Student: The target is a bacterial ribosomal protein S18 acetylase RimI-like enzyme: METLRELLIEDYEQCMELWGNTEGMALSDADSKESIYRYLVRNPGMSFVATEGDRVIGTILCGHDGRRGYIYHVAVDTAYRGRAIGQKLAKAGLDKLREEGIAKCHIMVIEENEIGNYFWAKSGWSRRDGILLYSSNT

The starting antibody Fv is: VH: QVQLVQSGAEVKKPGASVKVSCKASGYTFTNHNMHWVRQAPGQGLEWMGRIIPFAGETKYAPRLQDRVTMTRDTSTSTVYMELSSLRSEDTAVYYCARFNQNSGLKPYWGQGTTVTVSS VL: DVVMTQSPLSLPVTLGQPASISCKSSQSLQSSGGVNSLNWFQQRPGQSPRRLIYEASNLDSGVPDRFSGSGSGTDFTLKISRVEAEDVGVYYCMQDWEYPFTFGQGTRLEIK

Computed backbone of the complex, before any changes:
């Protein structure tokens, strides 16, 4: 069936196709090939693809800043949904964070993304209220 | 409201090239894939290819890959389709369409651009 | 390439009566997850195509519920429970399982 393996920069074109087909996926300048490569070098072995044959059918970007883990771009090809691939990808990321000594991981989900919010809640993640995310350009 | 507005009709001679534009509005241009589909007079629909606007990556129908080029300009939210070495059988209406593979997100189509190739 | 074959190619129908269109693919369109990558489009005279059905059986938003899709693997059907005057046009099946994406030849629905 599907196989989980390390996401490599050679997967970028297939990842981009999947992300472009994924409802609720927001792409930014952090998702250029150069930015993804830099992310993978900074967080080696922590990001994964799910594959069926040579086809990428799922992704996760995972990394940490030495204090907390962060997960981005959990995406599953809609033709393969309902097989817990997203949950398997999240587990692989969490296992790598634990190996790195990182005890807690965060995900940011667009409030209106009902599918994403349901997925994380059903996967046993705790929603945190009373915290605001502030952003500024550098 | 999603809108795709294509450039106007073109008349070309055999051997020339044509470049059709498709300007997108009402959504984040780089978050959805763009396809080109053509329809010869009285004929069915033929998929020509697609471009991923964020990365500029393309896939083309094998029948056309030697003659078709798709590009985009993210600053103007516009995709382009160029078809070279035109033949009379390239006479068709050319459509751009915002379409995601295996997705419940409703596709949106441009109004179509008539390209006529005649000697 | 996946070849999509529609039948009939011409479909005269009396107003208010049902209509049925068949689409067959040269290979299975069904994923290991059970999803069939088959779409149905409608093209009214002089207009751009409009999707009716995705993943073989899911009705697109804004499409009347007199339209329905069924089938799996290689055999698919579009049904209209009661044909209305606005249903005149050409209907295409299209597979989005693998590149290049391919359409059936089209079925011209006419009121007789």
């Amino acid at each position: 069936m599907e196989t989980l393996r390390e996401l490599l920069i050679e997967d970028y074109e297939q990842c981009m196709e999947l992300w472009g087909n994924t409802e609720g996926m927001a792409l930014s300048d952090a998702d250029s090939k150069e930015s993804i490569y830099r992310y993978l070098v900074r967080n080696p072995g922590m990001s994964f693809v799910a594959t069926e044959g040579d086809r990428v059918i799922g992704t996760i970007l995972c990394g940490h800043d030495g204090r907390r883990g962060y997960i981005y771009h959990v995406a599953v090809d809609t033709a393969y949904r309902g097989r817990a691939i997203g949950q398997k990808l999240a587990k692989a990321g969490l296992d790598k964070l634990r190996e790195e000594g990182i005890a807690k991981c965060h995900i940011m989900v667009i409030e209106e993304n009902e599918i994403g919010n349901y997925f994380w809640a059903k996967s046993g993640w705790s929603r945190r209220d009373g915290i605001l995310l502030y952003s500024s350009n550098t | 409201q999603v809108q795709l507005v294509q450039s106007g009709a073109e008349v070309k001679k055999p051997g020339a090239s044509v470049k059709v534009s498709c300007k997108a509005s009402g959504y984040t241009f780089t978050n959805h894939n763009m396809h080109w589909v053509r329809q010869a007079p009285g004929q069915g629909l033929e998929w020509m290819g697609r471009i991923i606007p964020f990365a500029g990556e393309t896939k083309y129908a094998p029948r056309l890959q030697d003659r078709v080029t798709m590009t985009r300009d993210t600053s103007t939210s516009t995709v382009y389709m160029e078809l070279s070495s035109l033949r009379s059988e390239d006479t068709a209406v050319y459509y751009c369409a915002r379409f995601n593979q295996n997705s419940g997100l409703k596709p949106y189509w441009g109004q179509g651009t008539t390209v006529t190739v005649s000697s | 390439d996946v070849v999509m074959t529609q039948s009939p190619l011409s479909l005269p129908v009396t107003l208010g009566q049902p209509a049925s269109i068949s689409c067959k693919s040269s290979q299975s369109l069904q994923s290991s997850g059970g999803v069939n990558s088959l779409n149905w489009f409608q093209q009214r005279p002089g207009q751009s195509p409009r999707r009716l059905i995705y993943e073989a059986s899911n009705l697109d938003s804004g499409v009347p519920d007199r339209f329905s899709g069924s089938g799996s693997g290689t055999d698919f059907t579009l049904k209209i429970s009661r044909v209305e005057a606005e249903d005149v046009g050409v209907y295409y099946c299209m597979q989005d399982w693998e590149y290049p994406f391919t359409f059936g030849q089209g079925t011209r629905l006419e009121i007789k």

Tutor: All structures here come from a model, and the effects on binding are computed from them rather than measured.

Student: Numbering each chain sequentially, what does HC Asn31Phe + HC Phe54Val do?

Tutor: Predicted affinity decreases sharply. HC Asn31 originally hydrogen-bonds to the backbone of target Leu27, while HC Phe54 lies against target Met16, Leu27, Ser28, Asp31 and Ser32. The variant cannot be placed reliably, and neither change can be blamed alone.

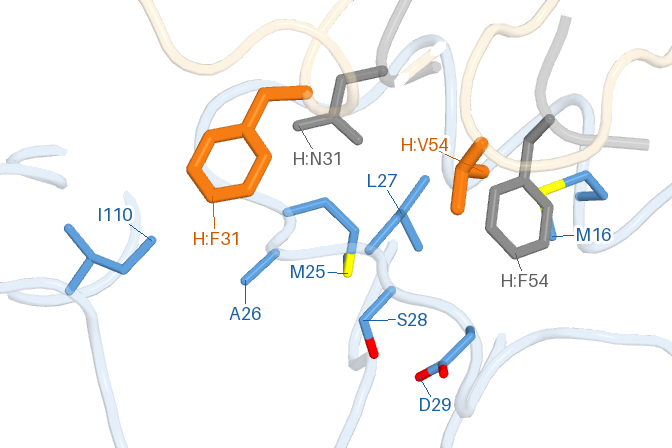
HC Asn31Phe + HC Phe54Val, with old side chains gray, new ones orange, and target residues including Met16 and Leu27 blue. Only one of the repeated predictions is pictured each time, with dashes for its possible hydrogen bonds; the description keeps to bonds found in a majority of the models.

Student: What about HC Asn102Leu?

Tutor: It is far inferior by the score. HC Asn102 bonds through its backbone to target Thr78. Leucine could in principle do likewise, but no dependable structure emerges to explain the loss.

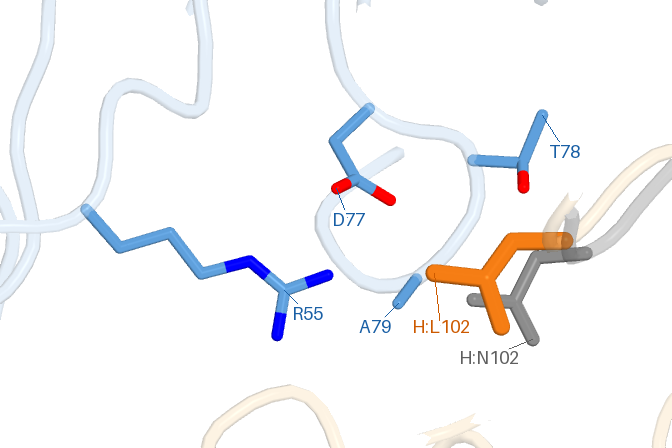
HC Asn102Leu beside target Asp77, Thr78 and Ala79.

Student: And LC Ser31Val?

Tutor: By the model, it is much less likely to bind. LC Ser31 rests against target Ala79 and Tyr80 and hydrogen-bonds to the former's backbone. Losing the hydroxyl may matter, though the variant's placement is uncertain.

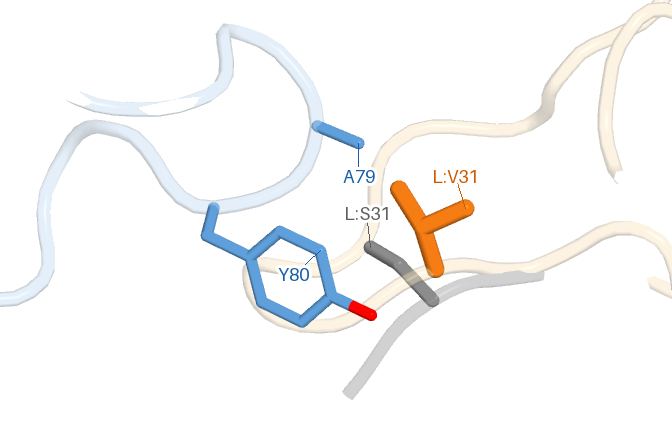
LC Ser31Val laid onto the earlier design's pose, beside target Ala79 and Tyr80.

Student: How does HC Gln101Trp fare?

Tutor: Predicted affinity increases greatly, making this the incumbent, the design that subsequent steps build on. Tryptophan keeps glutamine's backbone bond to target Asn21, adds a hydrogen bond to target Glu17, and covers target Glu17, Leu18, Asn21 and Asp77. Its indole offers both a broad face and a hydrogen-bond donor, which probably suits this partly polar helix surface.

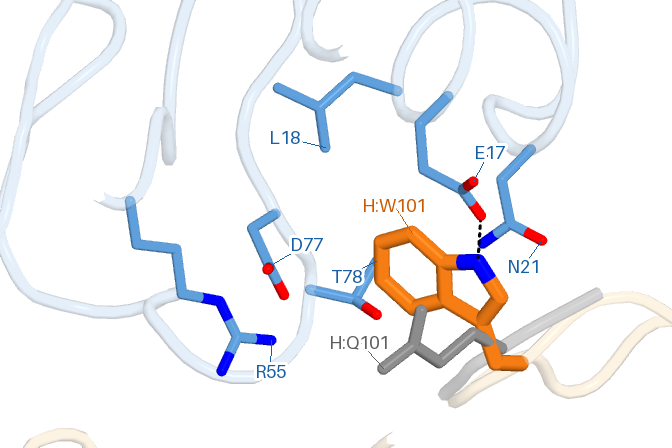
HC Gln101Trp with target Glu17, Leu18, Asn21 and Asp77.

Student: What happens with LC Tyr99Leu?

Tutor: Predicted affinity decreases. Tyrosine leans on target Glu17 and hydrogen-bonds to it, whereas leucine holds no lasting contact. The carboxylate apparently favors tyrosine's reach and hydroxyl.

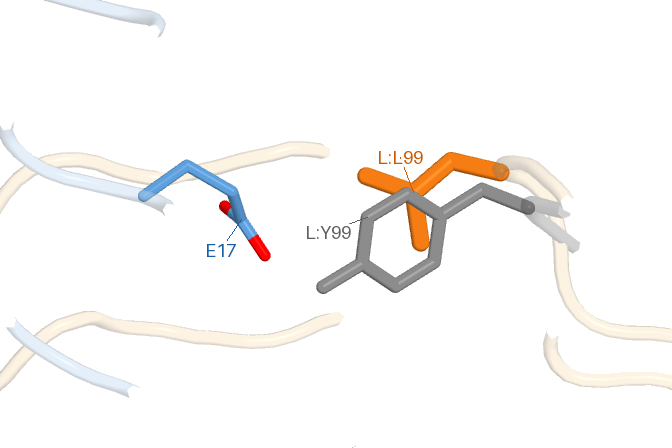
LC Tyr99Leu beside target Glu17.

Student: And HC Asn31Val?

Tutor: By the score, it is inferior. In the incumbent, HC Asn31 only grazes target Gly20, Met25, Ala26 and Leu27, and valine grazes just the glycine. Such faint contacts explain little.

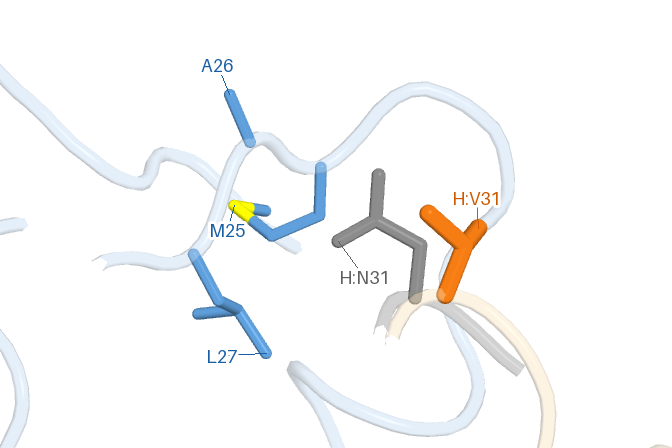
HC Asn31Val near target Met25, Ala26 and Leu27.

Student: What does HC Phe54Val + HC Leu105His + LC Ser31Tyr give?

Tutor: A design less likely to bind, by the model. Valine keeps target Leu27 and Ser28 but gives up target Met16, Asp29 and Asp31. Histidine adds a hydrogen bond to target Glu23, and tyrosine trades serine's bond to target Ala79 for one to target Arg55. Lost packing may outweigh the new bonds, but this step cannot separate the changes.

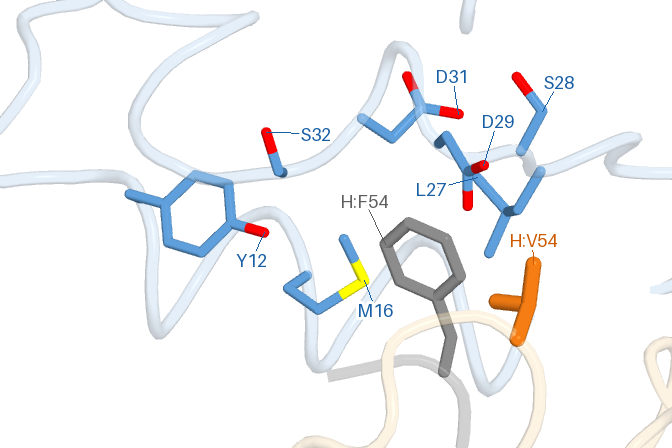
HC Phe54Val among target Met16, Leu27, Ser28, Asp29 and Asp31.

Student: What about HC Trp101Asn?

Tutor: Predicted affinity decreases steeply. Asparagine makes hydrogen bonds to target Asn21 and Thr78, but the ring's packing and its bond to target Glu17 vanish. As with glutamine, a polar amide seems a poor substitute for the indole.

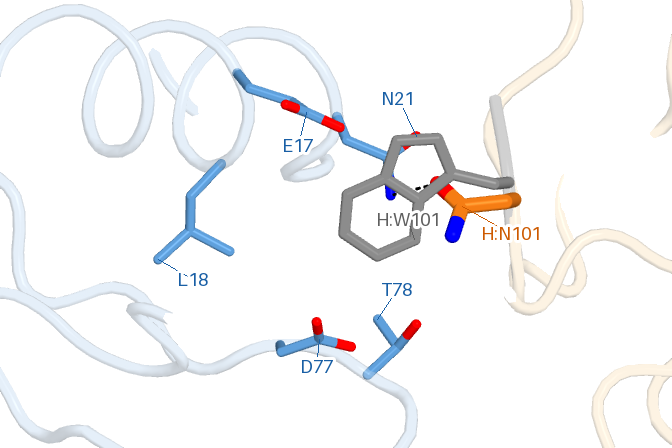
HC Trp101Asn with target Glu17, Leu18, Asn21 and Thr78.

Student: And LC Ser32Asn + LC Glu55Ile?

Tutor: The pair is inferior by the score. Serine bonds to target Glu52 and Arg83, asparagine only to the glutamate. Isoleucine, being uncharged, forfeits the salt bridge to target Arg81. Either loss could be responsible.

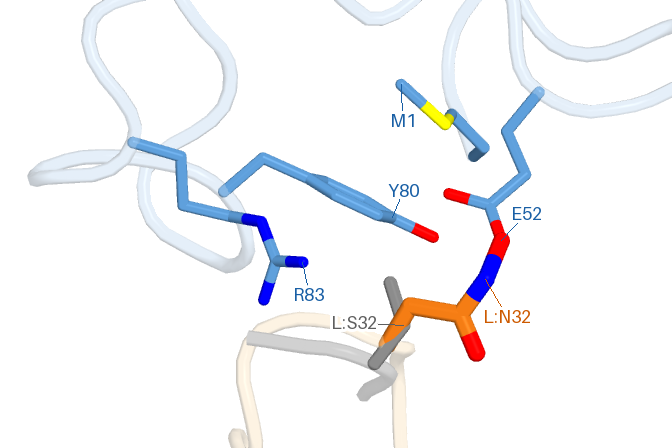
LC Ser32Asn near target Glu52 and Arg83.

Student: How does HC Arg50Ser + HC Asn102Ser + LC Tyr99Ile do?

Tutor: The model finds it much less likely to bind. Target Glu17 loses its salt bridge with HC Arg50 and its hydrogen bonds with LC Tyr99 and HC Trp101, gaining a bridge to HC Lys59. HC Ser102 retains the backbone bond to target Thr78, so the dismantled network around the glutamate is the likelier cause.

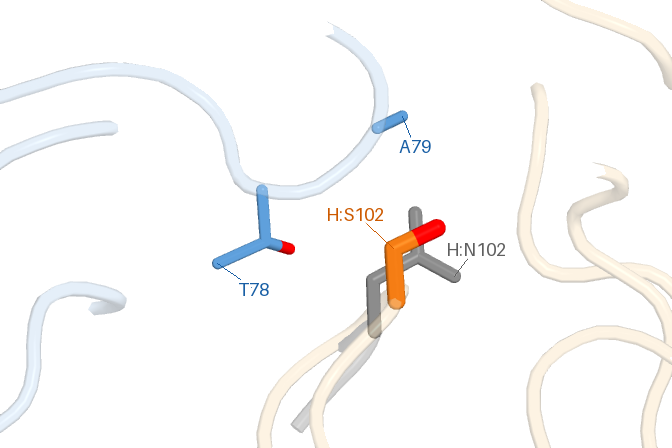
HC Asn102Ser beside target Thr78 and Ala79.

Student: What of HC Asn102Tyr?

Tutor: There is a large decrease in predicted affinity. As with leucine, no trustworthy pose emerges. Perhaps bulkier, more hydrophobic side chains disturb the loop that presents the backbone to target Thr78.

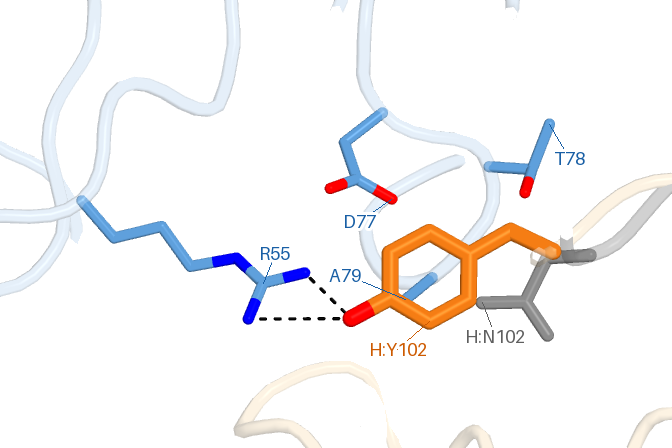
HC Asn102Tyr near target Arg55, Asp77 and Thr78.

Student: And HC Ile52Phe + LC Ser32Thr + LC Tyr99Val?

Tutor: That combination is inferior by the score. Phenylalanine extends the packing from target Met16 to target Gly20 and Leu27, but threonine drops the bond to target Glu52. Target Glu17 again loses its bonds to LC Tyr99 and HC Trp101, and the extra packing apparently cannot compensate.

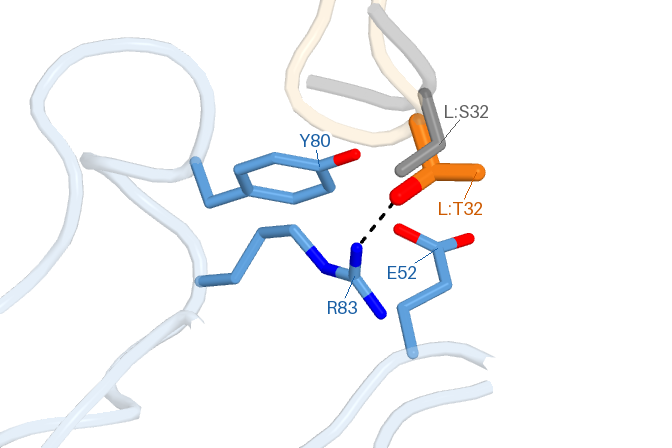
LC Ser32Thr with target Glu52, Tyr80 and Arg83.

Student: What does HC Phe54Leu + HC Glu57Leu do?

Tutor: Predicted affinity increases, and this becomes the incumbent. HC Leu54 holds target Met16, Leu27, Ser28 and Asp31, preserving more of phenylalanine's contacts than valine does. HC Leu57 settles against target Glu13 and Met16, which glutamate only brushes. Removing a negative charge near target Glu13 may help, though neither change is tested alone.

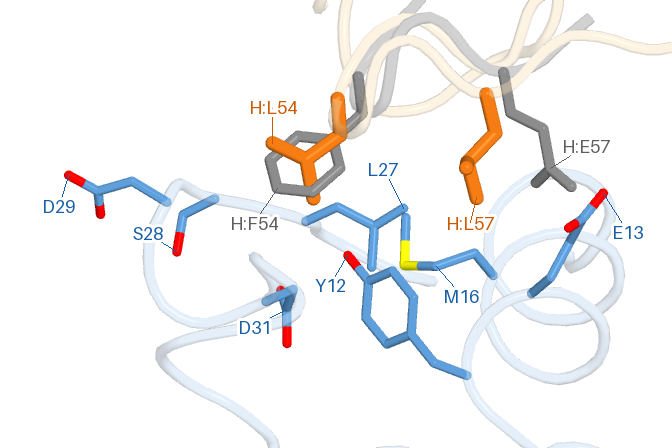
HC Phe54Leu + HC Glu57Leu with target Glu13, Met16 and Leu27.

Student: And HC Thr30Ile + HC Asn33Leu + LC Trp97Tyr?

Tutor: It is superior by the score and takes over as incumbent. The contacts do not readily explain why. Isoleucine loses threonine's bond to the backbone of target Leu27, leucine meets target Gly20 as asparagine does, and tyrosine loosens the contact with target Arg55. Elsewhere, HC Asn100 regains packing against target Asn21.

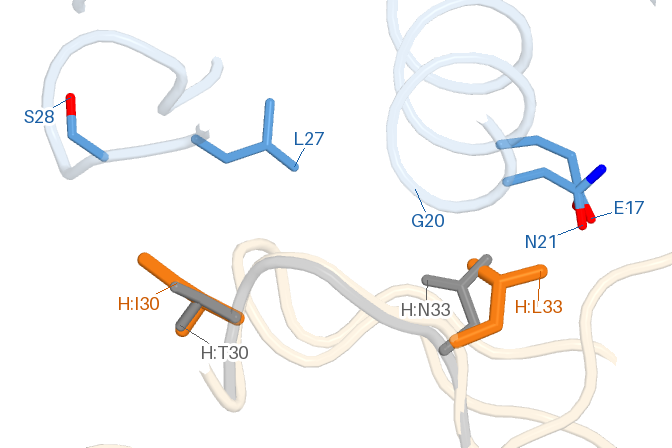
HC Thr30Ile + HC Asn33Leu near target Gly20, Leu27 and Ser28.

Student: How about HC Ala55Leu?

Tutor: It is far less likely to bind, by the model. Leucine keeps alanine's contact with target Tyr12 and adds target Ser32, but HC Leu57 loses target Tyr12 and Glu13, and HC Ile52 loses target Glu17. The larger side chain probably displaces its neighbors.

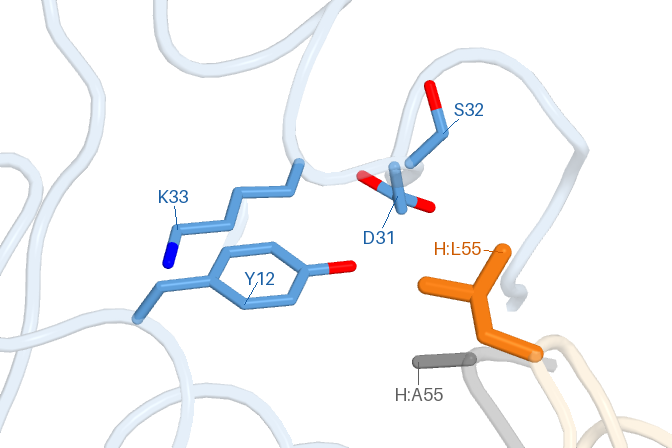
HC Ala55Leu beside target Tyr12 and Ser32.

Student: What comes of HC Ile30Thr + LC Gly33Asp + LC Tyr99Leu?

Tutor: Predicted affinity decreases. HC position 30 makes only glancing contact either way, and aspartate gains a salt bridge to target Arg83. However, target Glu17 loses its bonds to LC Tyr99 and HC Trp101, plausibly the greater cost.

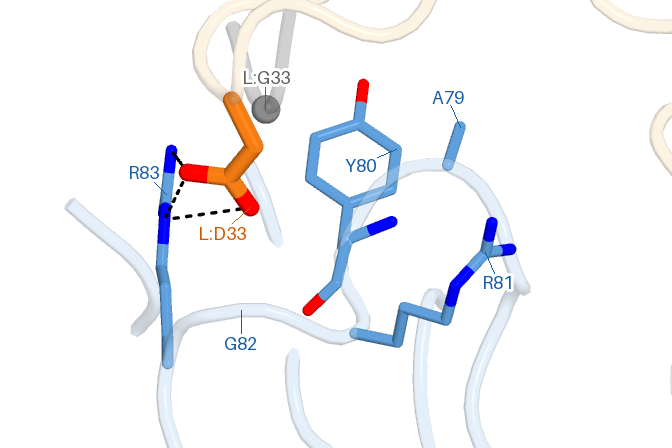
LC Gly33Asp near target Tyr80 and Arg83.

Student: And HC Asn102Leu + LC Tyr99Asn?

Tutor: By the score, it is far inferior. Leucine now sits against target Leu18, Asn21 and Asp77, without the backbone bond to target Thr78, while LC Asn99 has no hold on target Glu17. Both positions suffer when changed singly, so both may contribute.

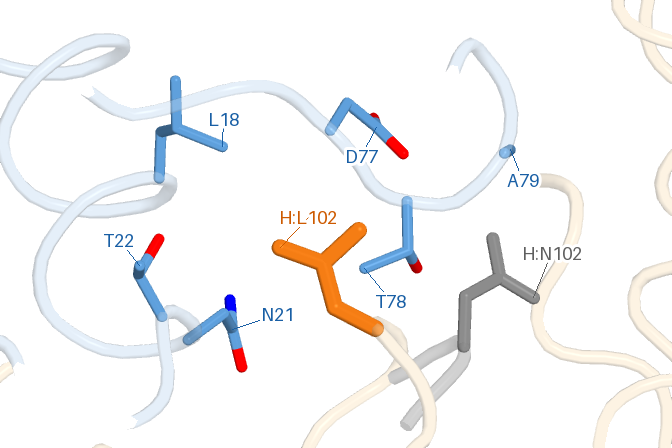
HC Asn102Leu among target Leu18, Asn21, Asp77 and Thr78.

Student: Which design ranks highest overall?

Tutor: The one carrying HC Thr30Ile + HC Asn33Leu + HC Phe54Leu + HC Glu57Leu + HC Gln101Trp + LC Trp97Tyr, far superior to the start by the score and with a confidently modelled interface: VH: QVQLVQSGAEVKKPGASVKVSCKASGYTFINHLMHWVRQAPGQGLEWMGRIIPLAGLTKYAPRLQDRVTMTRDTSTSTVYMELSSLRSEDTAVYYCARFNWNSGLKPYWGQGTTVTVSS VL: DVVMTQSPLSLPVTLGQPASISCKSSQSLQSSGGVNSLNWFQQRPGQSPRRLIYEASNLDSGVPDRFSGSGSGTDFTLKISRVEAEDVGVYYCMQDYEYPFTFGQGTRLEIK

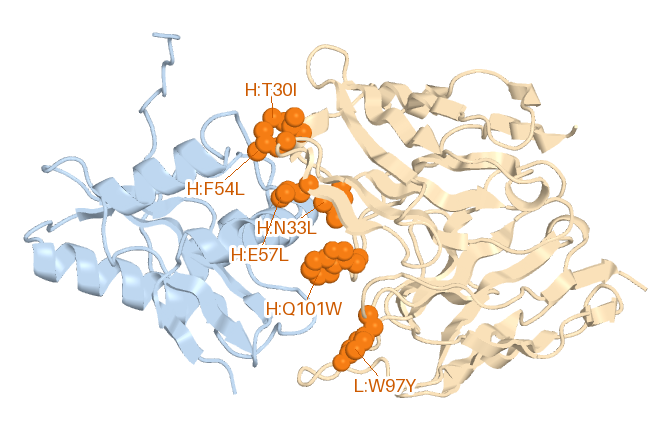
The whole final complex, target pale blue and binder pale orange, with side chains that differ from the start as orange spheres.

Student: What does this target want from a binder?

Tutor: The predictions favor surrounding target Glu17 with a positive charge from HC Arg50 and aromatic hydrogen-bond donors from HC Trp101 and LC Tyr99, with the tryptophan giving the clearest gain. Around target Met16 they favor medium-sized hydrophobic side chains at HC 52, 54 and 57, beside a small alanine at HC 55. Along the target loop from Thr78 to Arg83, they favor compact polar residues, namely HC Asn102, LC Ser31 and LC Ser32, with acidic LC Glu55 facing target Arg81.

They argue against leucine at HC 55, leucine or tyrosine at HC 102, valine at position 31 of either chain, and replacing LC Tyr99. New contacts elsewhere do not rescue predicted affinity in any step that breaks the bonds to target Glu17.